The target was protease synthase and sporulation negative regulatory protein PAI 1, from Bacillota.

Target sequence: MMQEGMEIIPVKEEEIPVLAKLAAEIWREHYTPLLGPAQVAYMVDKFQSEAAIRRQLEQEHYRYYFFRCEGENAGFTGIQPTDGGQKLYLSKLYVARRFRGRGAARQGLEFLMDLCRREGYRAIWLTVNKHNSGSVAAYERLGMTRVRSQVAGIGGGFVMDDYVYEIEVPAENPAAGPA

Starting binder sequence: MINEEILAELYELLKSYPGPARITLESPNGTYTIPIKVKLTVEVARKIFAFLRKKGVEEVLIIIEEP

Folding the sequences together gives this model.
């Protein structure tokens, strides 16, 4: 076990304001040097606000989990089924600076691999800005493979210049079904 | 939304940026490969998005295939 006491807990509806605040804090800290303050403000409002998170949960089939360490929300993940329900899009995987380097991202990915086995998803995929070299290196160390490059127009004249990473989820035991 | 006229105009725009990449546009209404190889920088991508926005096409993904 890389870190004892960490729990991965579904986010409750009443916790959405706490989630949005945590997301905005992590985004402003991590992405402002990379994307600039105007793009970060735009993207936080569009993708990480309370309203955005509610729409993602209610209309876009997102699920959200906190990474909780000793009563503190150390980070979170947000996921969405894609490719006709065959793959899981890892939309958000964020760890607050104070909790980085303790294996939270690895433990989060392991949790999602197990979820994929239980629910029948055959792969997890994500996008990462090609200049976010720390995260690119981390995903490769976690066993993910770069499968393509892409540029997304996200509105407001802003773009995301991304790599796409994927990891296949091998079936652990077909007979272990929904016990 | 993306039709043959839009693709022809985009082809003319991209002729100014020769390079190694083949690009494919994904939109909610279809996937379109442009029959020209380009040097796709963020600056060129912004020009593509600006052109498409003027044509009413706002949510487009540019997939980059390099040799």
């Amino acid at each position: 076990m890389m870190q004892e006491g960490m729990e991965i807990i579904p986010v409750k509806e009443e916790e959405i304001p706490v989630l949005a605040k945590l997301a905005a804090e992590i985004w402003r800290e991590h992405y402002t040097p990379l994307l600039g303050p105007a793009q970060v403000a735009y993207m936080v409002d569009k993708f990480q606000s309370e309203a955005a998170i509610r729409r993602q949960l209610e209309q876009e089939h997102y699920r959200y989990y906190f990474f909780r360490c000793e009563g503190e929300n150390a980070g979170f993940t947000g996921i969405q089924p894609t490719d006709g329900g065959q793959k899981l899009y890892l939309s958000k995987l964020y760890v607050a600076r104070r909790f980085r380097g303790r294996g939270a991202a690895r433990q989060g990915l392991e949790f999602l691999m197990d979820l994929c086995r239980r629910e029948g998803y055959r792969a997890i995929w994500l996008t990462v800005n090609k200049h976010n070299s720390g995260s690119v290196a981390a995903y490769e160390r976690l066993g993910m493979t770069r499968v393509r490059s892409q540029v997304a127009g996200i509105g407001g004249g802003f773009v995301m210049d991304d790599y796409v990473y994927e990891i296949e989820v091998p079936a652990e035991n077909p007979a272990a079904g929904p016990a | 939304m993306i039709n043959e006229e839009i693709l022809a105009e985009l082809y003319e725009l991209l002729k100014s940026y020769p390079g190694p990449a083949r690009i494919t546009l994904e939109s909610p209404n279809g996937t379109y490969t442009i029959p020209i190889k380009v040097k796709l920088t963020v600056e060129v991508a912004r020009k593509i998005f600006a052109f498409l926005r003027k044509k009413g096409v706002e949510e487009v993904l540019i997939i980059i295939e390099e040799p």

Every structure and every effect on binding described here came from a computer prediction, and none was measured.

## Mutant 1: I63Q

We begin on the binder's third strand, with the replacement I63Q. The original isoleucine only grazed the target's R148, S149 and Q150.

Against the starting design, predicted binding was weaker. The glutamine came no closer to those residues. Elsewhere, binder R53 settled against target G157, but R46 lost its hydrogen bond to the G157 backbone, and I64 lost contact with target Q150. Glutamine favors strands less than isoleucine does, so it may have loosened this one.

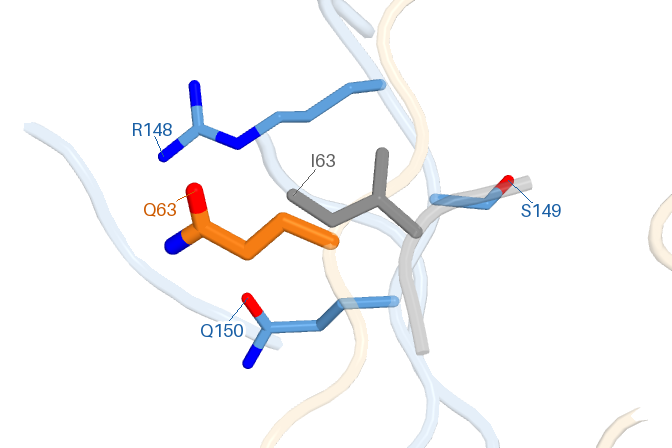
I63Q beside target R148, S149 and Q150, with the old side chain in gray, the new one in orange and the target's residues in blue. Each close-up shows one of several predicted models, with close polar atoms joined by dashes; the text follows the consensus of the predictions, so the two can differ.

## Mutant 2: I64L

Next came I64L, one residue along. I64 shared a backbone hydrogen bond with target S149 and rested against S149 and Q150.

With leucine in place, the binder was expected to bind less well. Both the bond and the packing disappeared, leaving only a faint contact with S149. The two side chains are isomers, but isoleucine branches at the beta carbon, which probably helped keep the strand extended and paired with the target.

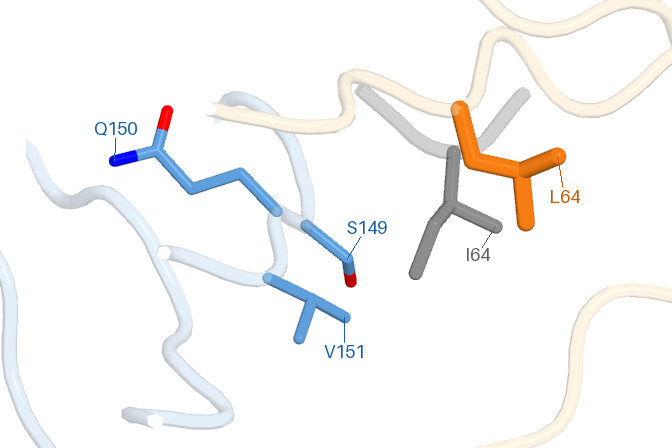
I64L near target S149, Q150 and V151.

## Mutant 3: R46W, R53Q and I63N

This mutant combined R46W and R53Q, in the binder's second helix, with I63N. R46 bonded to the backbone of target G157 and lay against V159. R53 just reached G157, and I63 grazed R148 through Q150.

The computed call was that binding went down. W46 kept the V159 contact without the hydrogen bond, and Q53 stayed marginal. N63 bonded to R148 and Q150, while binder E58 gained a backbone bond to G155 and I62 packed against V151. However, V42 left target D161, and A45 and F49 left V151. The new contacts apparently could not make up for the helix's losses, though no single replacement could be blamed.

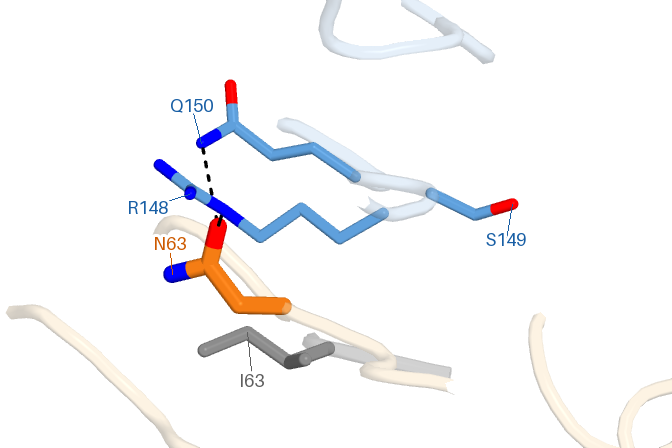
I63N alongside target R148, S149 and Q150.

## Mutant 4: L40K, A45I and F49Y

Here the replacements were L40K, in a loop, and A45I and F49Y, in the second helix. L40 brushed target V151, A45 sat against it, and F49 covered V151, A152, G153 and V159.

Compared with the current lead, still the starting design, modelled binding was far weaker. No reliable complex emerged, so there were no contacts to read. A new charge, extra bulk at position 45 or a hydroxyl over a nonpolar patch could each have been responsible.

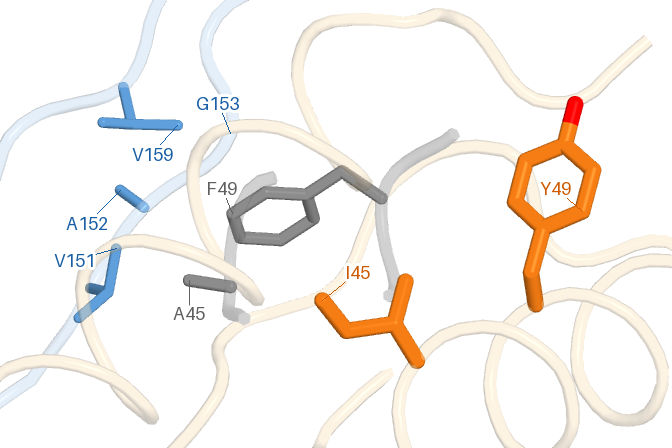
F49Y and A45I, laid onto the earlier design's pose, with target V151, A152, G153 and V159.

## Mutant 5: L40V and E58D

L40V and E58D each shortened a loop side chain. L40 had brushed target V151, and E58 had only skimmed G153.

With this pair, the binder was predicted to hold the target less well. V40 made no lasting contact. D58 nestled against G155 and bonded to the backbones of G155 and G156. Binder E59 also met target I154, and E66 bonded to S149, while R46 lost its bond to G157. Those mostly added contacts did not explain the decline; perhaps valine supported the binder's own fold less well.

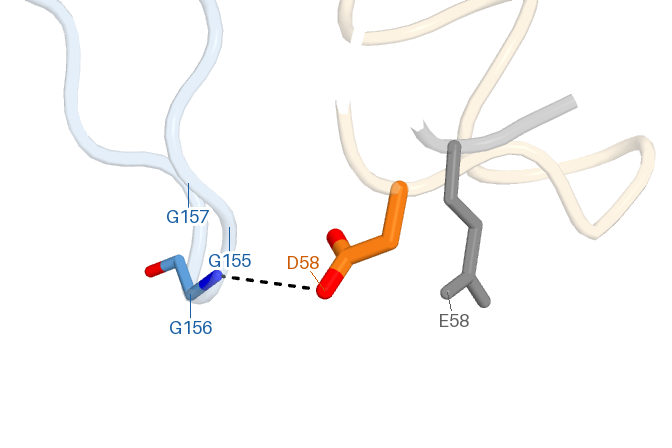
E58D beside target G155, G156 and G157.

## Mutant 6: L40N and F49L

Now consider L40N with F49L. Again, L40 lay at the edge of target V151, and F49 spanned V151 through G153 and V159.

The call this time was a steep fall in predicted binding. The complex could not be modelled with confidence. Either the polar asparagine or the loss of the aromatic ring might have mattered, and this mutant could not separate them.

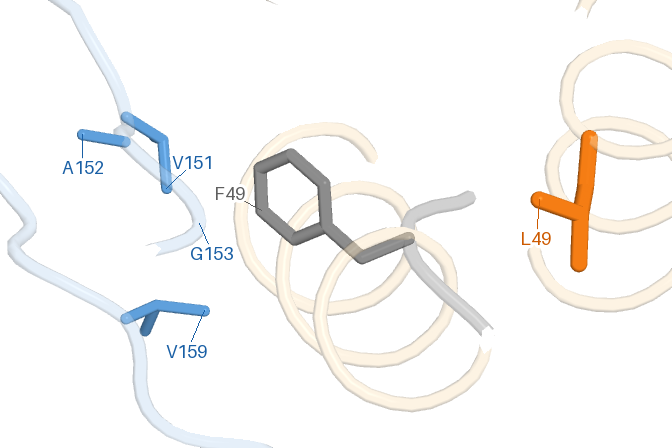
F49L, superimposed on the earlier design's pose, with target V151, A152, G153 and V159.

## Mutant 7: L61Q

Back on the third strand, the replacement was L61Q. The leucine leaned on target Q150 and A152.

Relative to the current lead, computed binding was much weaker. Yet Q61 hydrogen-bonded to Q150 and still touched A152, and binder I63 gained contact with Q150. The likely lesson was that this spot preferred a nonpolar side chain, since an amide must give up its bonds to water to sit there.

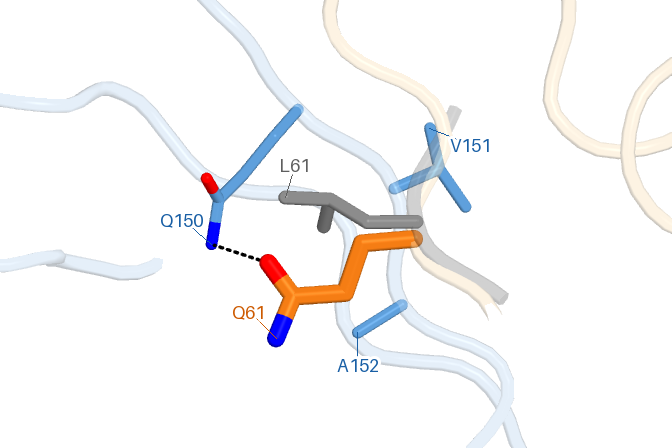
L61Q against target Q150, V151 and A152.

## Mutant 8: L61I

L61I changed the same leucine, the one lying over target Q150 and A152.

With isoleucine there, the binder was expected to bind better, and this mutant became the current lead. I61 touched the same two residues, so the contacts alone offered no explanation. Plausibly, beta branching steadied the strand while preserving its nonpolar surface, which would also fit the result at position 64.

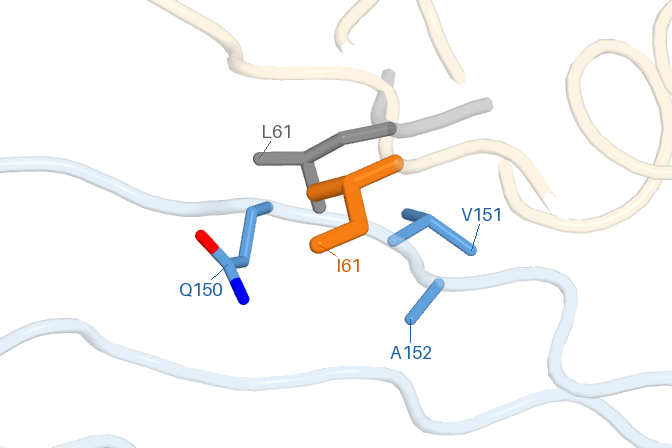
L61I against target Q150, V151 and A152.

## Mutant 9: R46N and I62V

On that new background came R46N and I62V. R46 reached target V159 and the G157 backbone, while I62 paired its backbone with V151.

The prediction was that binding dropped sharply. V62 kept the backbone bond, but N46 had no consistent contact with the target. Binder V42 also lost D161, and I64 lost Q150. Asparagine was probably too short to stand in for arginine, although the smaller valine may have contributed.

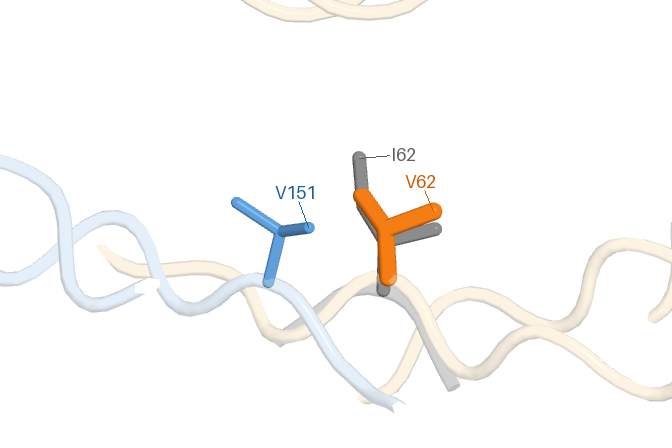
I62V next to target V151.

## Mutant 10: V42L, E58Q and I64H

This mutant carried V42L, E58Q and I64H. V42, in the second helix, touched target D161. E58 skimmed G153 and G155, and I64 bonded to S149 and packed against S149 and Q150.

Set against the current lead, predicted binding was weaker. L42 and Q58 behaved much like their predecessors. H64 retained the backbone bond but lost the packing, which made it the likeliest cause, though it was not tested alone.

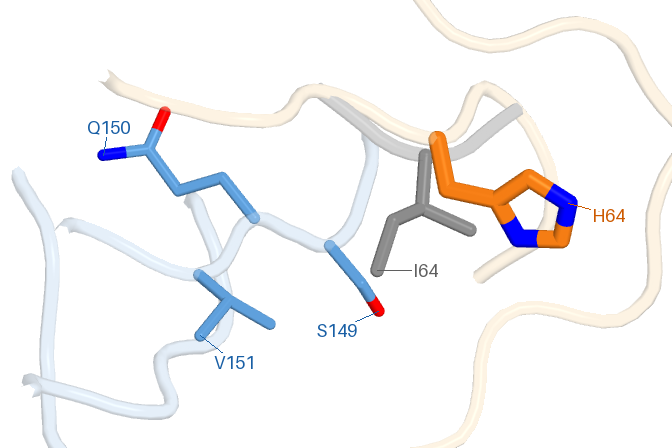
I64H near target S149, Q150 and V151.

## Mutant 11: R46K, F49M and V60I

R46K, F49M and V60I all looked chemically conservative. R46 engaged target G157 and V159, F49 covered V151 through G153 and V159, and V60 shared a backbone bond with G153.

Together, they were expected to make the binder bind much less well. M49 and I60 preserved their contacts, but the new lysine lost the G157 bond and scarcely reached V159. Binder I64 lost Q150 too. Lysine lacks arginine's broad, flat tip, which may have mattered, though the other replacements could not be cleared.

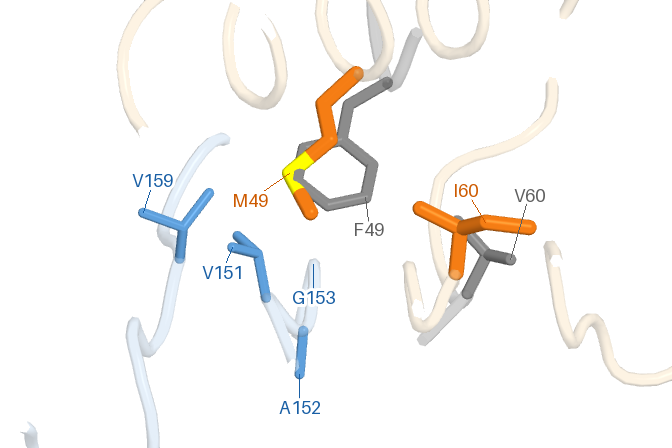
F49M and V60I with target V151, A152, G153 and V159.

## Mutant 12: L40M

L40M came by itself. In the current lead, L40 had no persistent contact with the target.

The computed call was flat, with binding about the same, and the current lead stayed. M40 did not engage the target either. Every mutant with lysine, asparagine or valine here had fared worse, albeit with other changes, so this position may have needed a sizeable nonpolar residue for the binder's own structure.

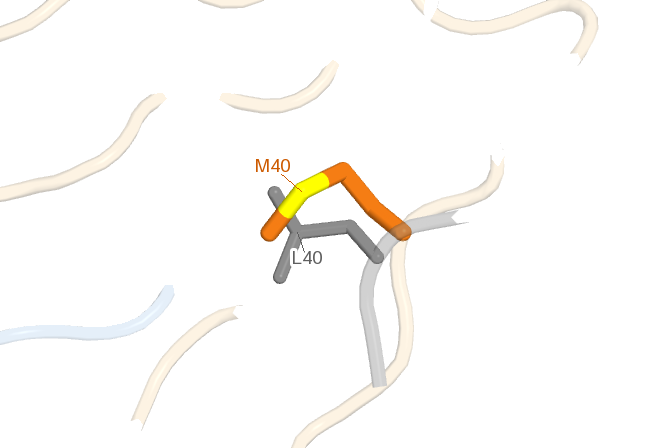
L40M, with no target residue close enough to be drawn.

## Mutant 13: V42L and E58D

Two familiar replacements, V42L and E58D, now appeared together. V42 rested on target D161, and E58 hovered near G153 and G155.

Versus the current lead, modelled binding was stronger, and both replacements were carried forward. L42 stayed on D161, while D58 packed against G155 and formed a backbone bond with it, as in mutant 5. The shorter aspartate probably let the loop approach these exposed glycines. Still, each replacement had earlier appeared in a mutant that fared worse, so neither could take sole credit.

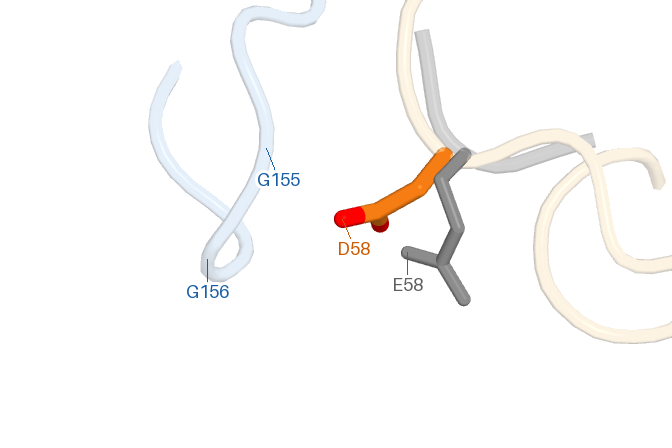
E58D beside target G155 and G156.

## Mutant 14: D58L and I61F

Then came D58L and I61F. D58 was bonded to and packed against target G155, and I61 lay over Q150 and A152.

With these in place, the binder was predicted to bind far less well. It shifted on the target: L58 lost contact, and F61 sat on A152 and I154. Binder L40 met S149 and V151, and L42 met V151, but R46 left V159, F49 left A152, and E59 lost a salt bridge to the target's K46. The bulky ring, the lost loop contact or both may have displaced the binder.

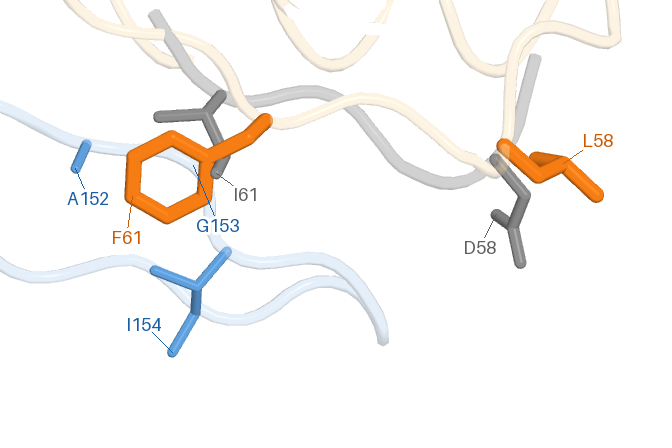
I61F and D58L with target A152, G153 and I154, the old binder laid onto the new pose.

## Mutant 15: P28K, F49L and F51L

This mutant joined P28K, in a loop, with F49L and F51L, in the second helix. Of the three, only F49 consistently touched the target, across the patch from V151 to V159.

The call was that predicted binding went up, making this the current lead. K28 and L51 remained out of contact, and L49 touched just G153 and V159. Binder L42 gained V151 and R53 gained G157, while I61 lost A152. The helix may have settled differently around the smaller side chains, but the credit could not be divided. F49L had also been in mutant 6, so that result may have reflected L40N or the different background.

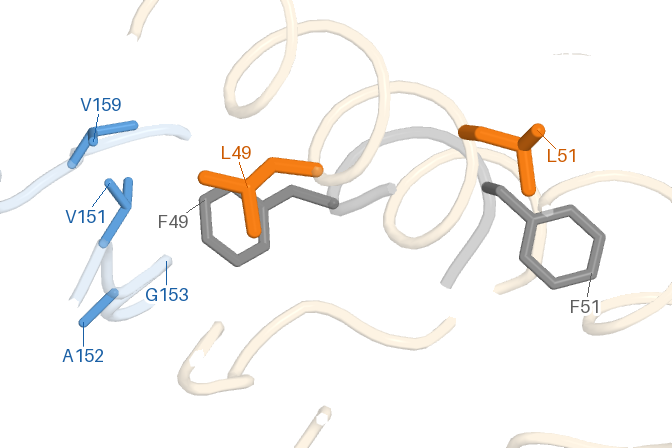
F49L and F51L with target V151, A152, G153 and V159.

## What the predictions favored

The best design was mutant 15, which carried P28K, V42L, F49L, F51L, E58D and L61I. Its interface was modelled confidently, and its predicted binding was far stronger than the starting design's.

Final binder sequence: MINEEILAELYELLKSYPGPARITLESKNGTYTIPIKVKLTLEVARKILALLRKKGVDEVIIIIEEP

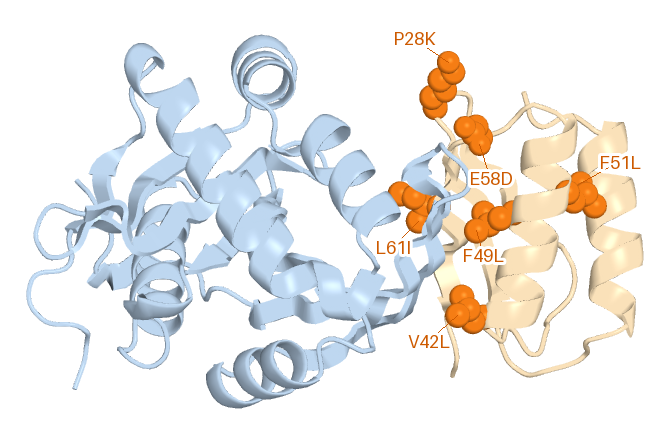
The whole final complex, with the target in pale blue, the binder in pale orange and the side chains that differ from the start as orange spheres.

Above all, the predictions favored strand pairing, with the backbones of binder V60, I62 and I64 bonded to target G153, V151 and S149. Isoleucine suited positions 61, 63 and 64. Glutamine at 61 or 63 and leucine at 64 each lowered predicted binding on their own.

Just before that strand, the best design had a short aspartate at 58 against target G155 and G156, while E59 touched I154 and formed a salt bridge with the target's K46.

The helix supplied nonpolar cover for target V151 and V159 through L42, A45 and L49, so an aromatic ring at 49 was not essential. R46 lay on V159, and R53 on G157. Every mutant that replaced R46 fared worse, though always alongside other changes.

With the same caveat, the predictions argued against a polar residue at 40, a bulky ring at 61 and leucine at 58. Extra hydrogen bonds alone did not ensure better predicted binding; this target seemed to favor a well-paired strand backed by snug nonpolar packing.